The starting design is a 120-residue nanobody that sits against a largely helical surface of its target, a PDC sensor domain-containing protein from Bacillaceae. All structures and binding effects here are computed rather than measured, and may be mistaken.

Target: PYQGAKYELKVNEAIEKTSNELQAMMKKDEHERTFSMDLRVIERMKEKLTSFVQSYPFDRLNASEHEVYLNEFLHVNENVEAVWSNRIDGTFIYSNPPAGLVNAKARPWFVEATKGNVYVSSVYTSALTKRPCLTISAPIVQDGSVVGVVGIDLSV

Starting nanobody: QVQLQESGGGLVQPGGSLRLSCTASESISDLFVMGWYRQISGKERELVARIFSYSGITDYSDSVKGRFTITRDNTKNTVYLQMNSLKRGDTAVYYCNAFQFTKTGSEDIWGQGTQVTVSS

Residues are numbered sequentially along each chain, not by an antibody scheme. In CDR1, binder Phe32 lies among target Phe52, Tyr56, Glu72, Phe73 and Val76. CDR2 covers target Val68 and forms hydrogen bonds with Tyr69, Glu72 and His75, while CDR3 reaches the target stretch from Lys48 to Tyr56, along with Phe73 and Val76. Each trial mutates the best design so far, the incumbent, and is compared with it.

Trial 1, S55T in CDR2, ranks far worse than the starting design. Binder Ser55 hydrogen-bonds to target Glu72. Threonine keeps the hydroxyl and adds a methyl group, but the mutant cannot be placed reliably on the target, so its contacts offer no explanation.

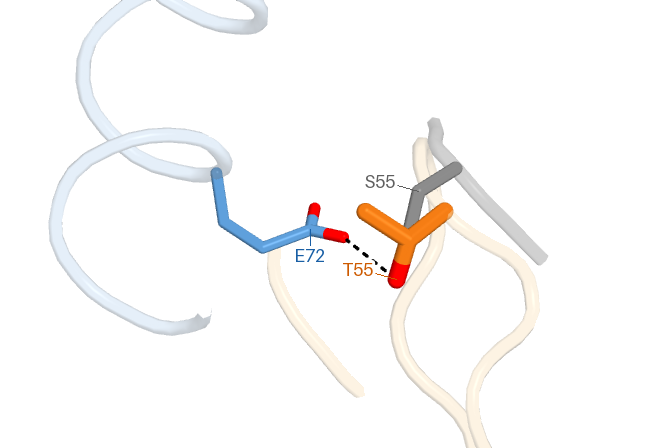
S55T beside target Glu72, with the old side chain in gray, the new one in orange and the target in blue. The close-ups each come from a single predicted structure, whose polar contacts are dashed; only those that persist from model to model count as bonds in the text.

In trial 2, G105N in CDR3 is predicted to weaken binding. Binder Gly105 only grazes target Glu47, Lys48 and Ser51, and the mutant's binding position is uncertain. The loop may need glycine's small size or backbone freedom here.

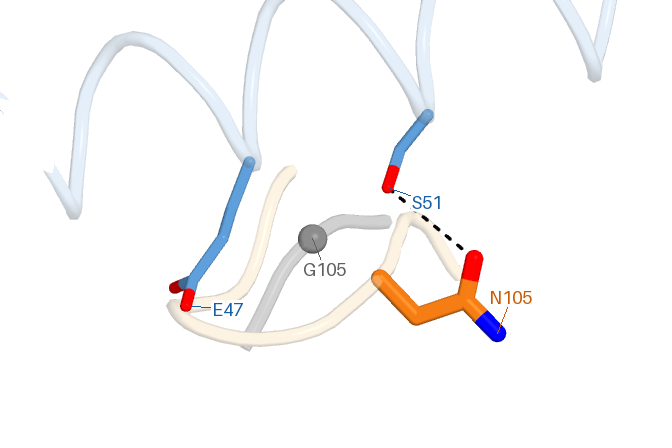
G105N near target Glu47 and Ser51.

Predicted affinity decreases sharply with R50A in trial 3. Binder Arg50, in CDR2, forms a hydrogen bond with target Tyr69 that an alanine side chain cannot make. No dependable complex emerges for the mutant, but losing that bond and arginine's long reach is a plausible cause.

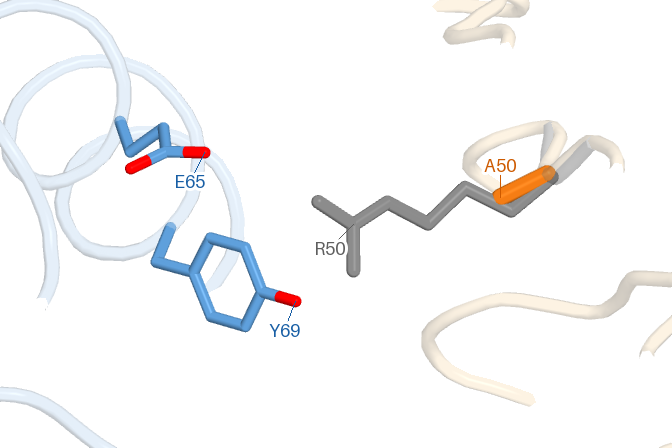
R50A, laid onto the earlier design's pose, with target Glu65 and Tyr69.

Trial 4 introduces F99H in CDR3 and comes out behind in the prediction. Binder Phe99 rests against target Ser55 and Tyr56. Histidine's smaller, more polar ring may suit that surface less well, although the model does not settle where the mutant sits.

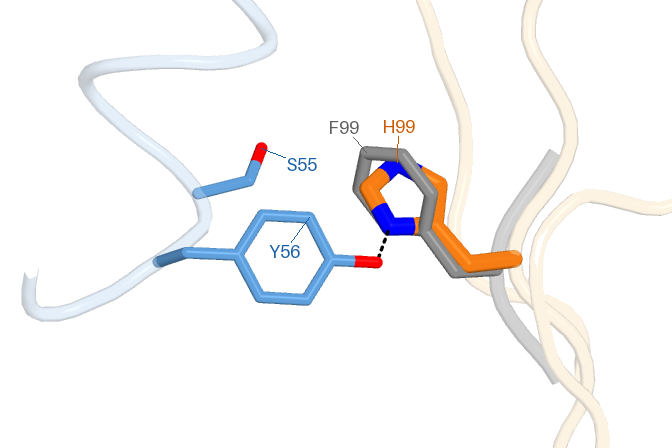
F99H with target Ser55 and Tyr56.

F99S, in trial 5, is predicted to be strongly deleterious. Serine removes the ring that meets target Ser55 and Tyr56, and the mutant's placement is again unresolved. The larger penalty than with histidine suggests that this position benefits from a broad, nonpolar side chain. The starting design remains the incumbent.

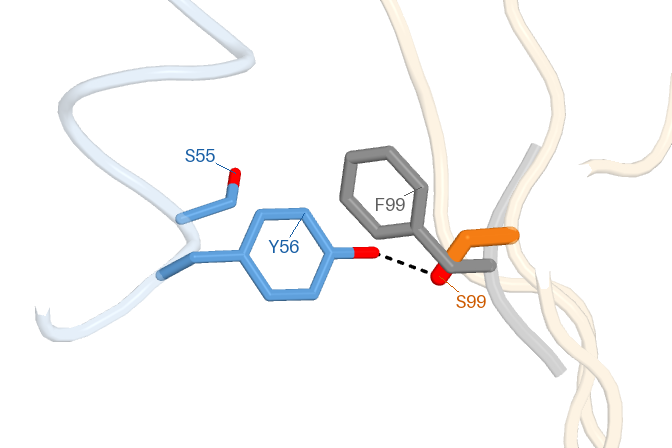
F99S with target Ser55 and Tyr56.

Trial 6, D59L in CDR2, ranks far better. Binder Asp59 has no persistent contact with the target, whereas leucine packs against target Tyr69. The gain probably comes from replacing a carboxylate, which is costly to strip of water, with a hydrocarbon that can cover an aromatic ring. D59L is carried forward.

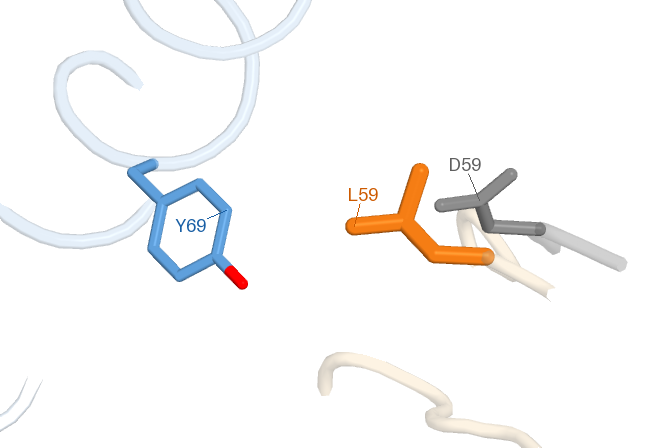
D59L beside target Tyr69.

In trial 7, V33D in CDR1 is predicted to strengthen binding. Binder Val33 scarcely reaches target Tyr56, but aspartate both lies against it and hydrogen-bonds to it. Neighbouring binder Phe32 also recovers the packing against that tyrosine seen in the starting design. A tyrosine hydroxyl is a good partner for a carboxylate, which may explain why aspartate suits this site. The incumbent now carries V33D and D59L.

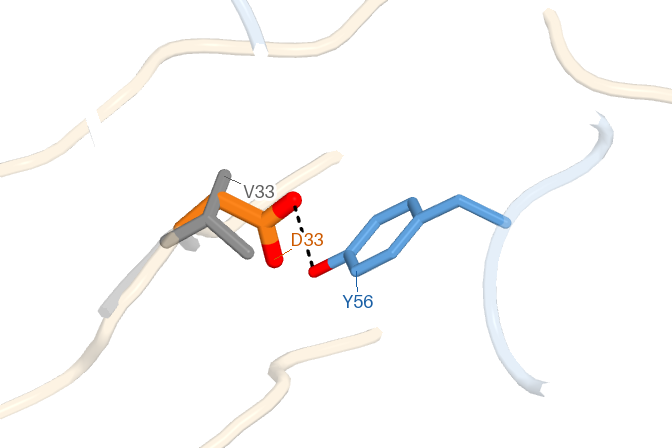
V33D beside target Tyr56.

The CDR2 mutation I57K is predicted to be roughly neutral in trial 8. Both isoleucine and lysine contact target Val68, presumably because lysine's hydrocarbon stem can stand in for the branched side chain. The incumbent keeps Ile57.

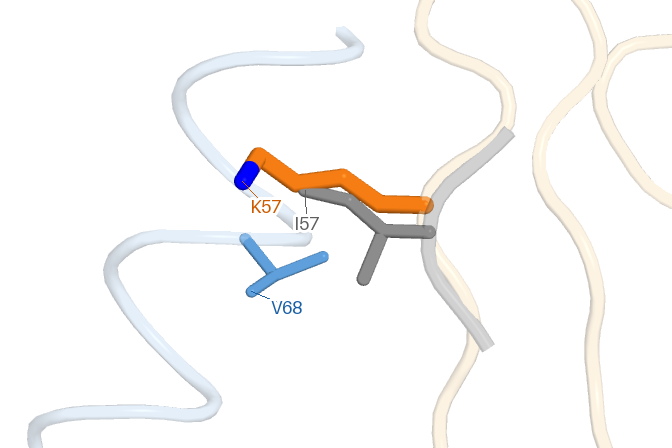
I57K next to target Val68.

With S106Y in CDR3, trial 9 falls far behind in the prediction. Binder Ser106 hydrogen-bonds to target Ser51, while tyrosine leans on that residue without forming the bond. The large, rigid ring may fit poorly and offer too little packing in exchange. The mutation is not kept.

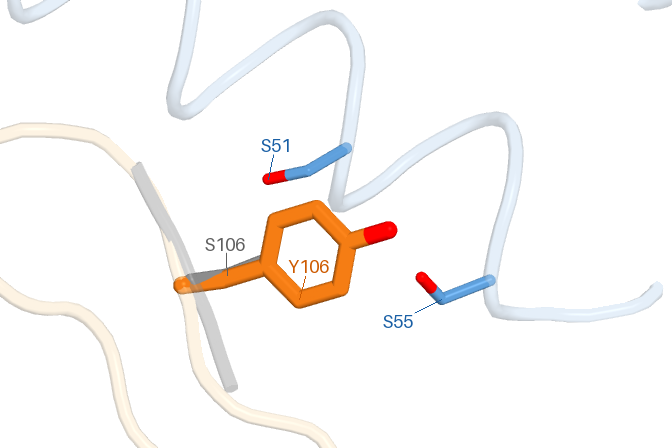
S106Y with target Ser51 and Ser55, the old binder laid onto the new pose.

Trial 10 makes Y54F in CDR2, and predicted affinity is about unchanged. Either ring packs against target His75, and the backbone hydrogen bond to target Glu72 persists. The hydroxyl appears dispensable in this incumbent, which already lacks the starting design's hydrogen bond from binder Tyr54 to target His75. Tyrosine stays.

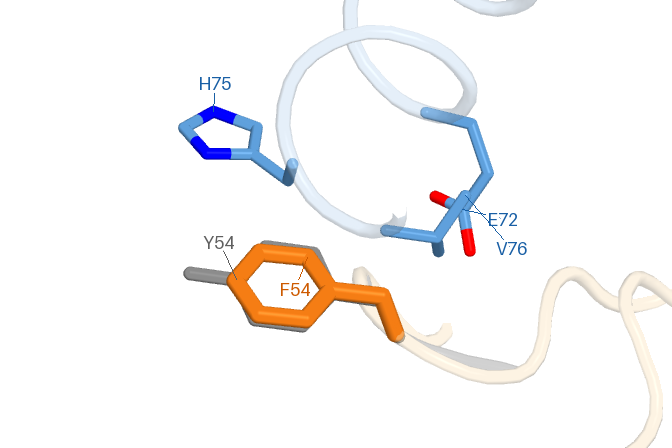
Y54F among target Glu72, His75 and Val76.

F52L, the CDR2 mutation in trial 11, ranks worse. Binder Phe52 spans target Val68, Tyr69 and Glu72, while leucine keeps the latter two and loses Val68. Hydrophobicity alone seems insufficient, as the ring's breadth probably helps it bridge adjacent turns of the helix.

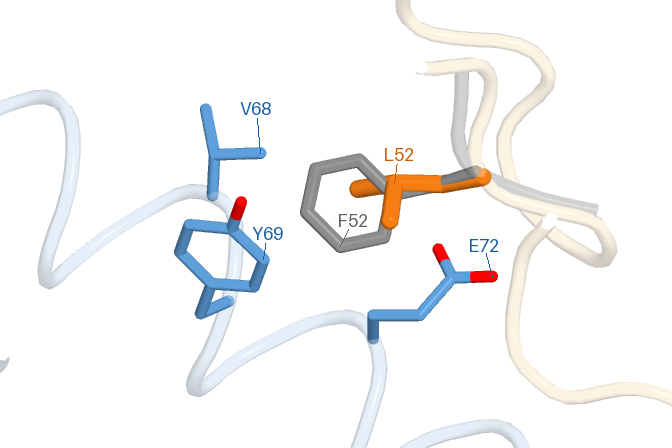
F52L against target Val68, Tyr69 and Glu72.

Trial 12 repeats S55T, now alongside V33D and D59L, and ranks about level with the incumbent. Threonine preserves the backbone and side-chain hydrogen bonds to target Glu72 and adds packing against it. Elsewhere, binder Tyr54 gains contact with target Val76 and binder Leu59 with target Val68, but binder Ser106 loses its hydrogen bond to target Ser51. These changes may offset one another, and serine is retained. The contrast with trial 1 suggests that the effect of this mutation depends on the rest of the interface.

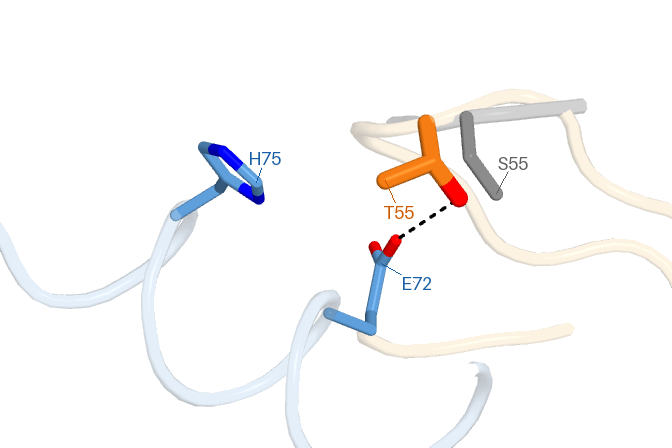
S55T with target Glu72 and His75.

Y54Q lowers predicted affinity in trial 13. The backbone bond to target Glu72 survives, but glutamine packs against target Val76 instead of His75. Since phenylalanine is tolerated here, the useful feature is probably an aromatic ring against the histidine.

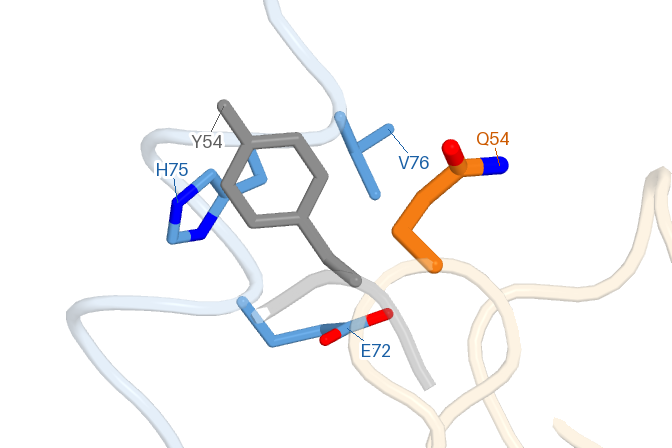
Y54Q among target Glu72, His75 and Val76.

In trial 14, F32V in CDR1 is predicted to weaken binding greatly. Binder Phe32 nestles among target Phe52, Tyr56, Glu72, Phe73 and Val76, whereas valine loses Phe73 and only brushes the others. Binder Phe99 gains contact with target Phe52, and binder Phe101 with target Val76, but this apparently cannot compensate for leaving a largely aromatic patch underfilled.

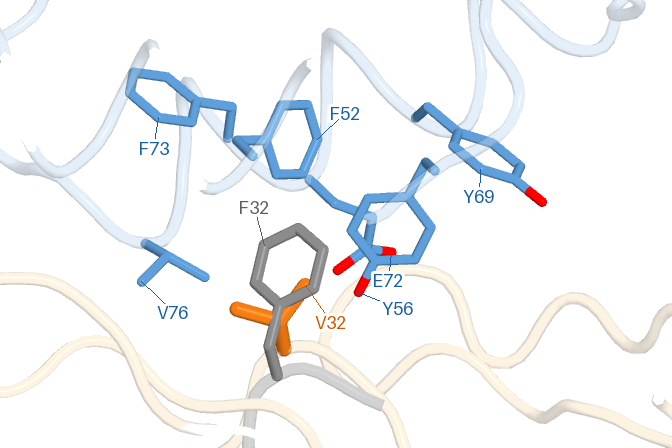
F32V surrounded by target Phe52, Tyr56, Tyr69, Glu72, Phe73 and Val76.

Trial 15 introduces S106L in CDR3 and comes out ahead in the prediction. In place of serine's hydrogen bond to target Ser51, leucine has a backbone hydrogen bond to that residue and packs against target Ser51, Phe52 and Tyr56. Binder Phe101 gives up its own contact with target Phe52. Unlike tyrosine at this position, leucine reaches the target's aromatic residues while a polar link remains, which may account for their opposite outcomes. S106L is kept.

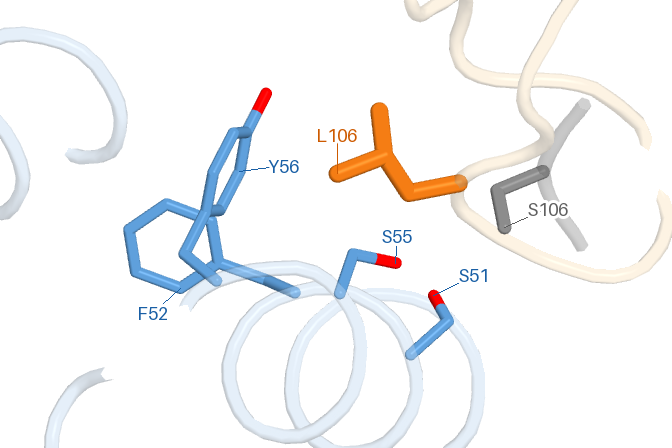
S106L with target Ser51, Phe52, Ser55 and Tyr56.

The best design overall combines V33D, D59L and S106L. It ranks far better than the starting design, and its interface is predicted with confidence.

Final nanobody: QVQLQESGGGLVQPGGSLRLSCTASESISDLFDMGWYRQISGKERELVARIFSYSGITLYSDSVKGRFTITRDNTKNTVYLQMNSLKRGDTAVYYCNAFQFTKTGLEDIWGQGTQVTVSS

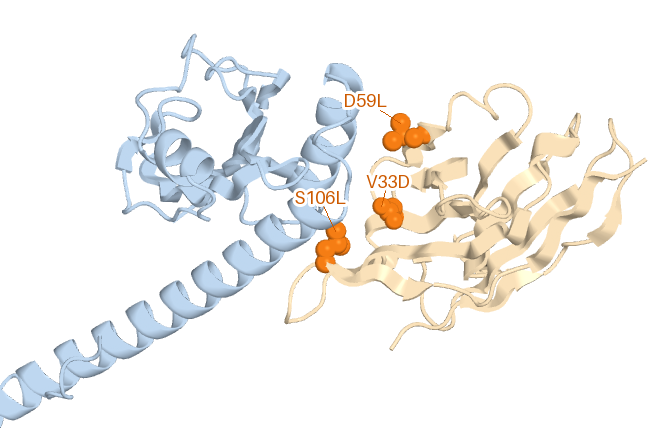
The final complex, with the target in pale blue, the binder in pale orange and the side chains that differ from the start as orange spheres.

Against this target, the predictions favor broad nonpolar contact supported by well-placed hydrogen bonds. The binder's aromatic positions are Phe32 at the patch around target Phe52 and Phe73, Phe52 across target Val68, Tyr69 and Glu72, Phe99 against target Ser55 and Tyr56, and tyrosine or phenylalanine at 54 beside target His75. Binder Phe101 also sits in the interface but is untested. Leucine is favored at binder position 59, against target Tyr69, and at 106, against target Ser51, Phe52 and Tyr56, while 57 accepts isoleucine or lysine.

The favored polar links join binder Asp33 to target Tyr56, binder Arg50 to target Tyr69, and binder residues 53 to 55 to target Glu72. Within the binder, the predictions argue against the smaller or more polar replacements tried at 32, 52, 54 and 99, and against alanine at 50, asparagine in place of Gly105 and tyrosine at 106. At binder position 55, serine is the safer choice, since threonine is at best neutral in the prediction.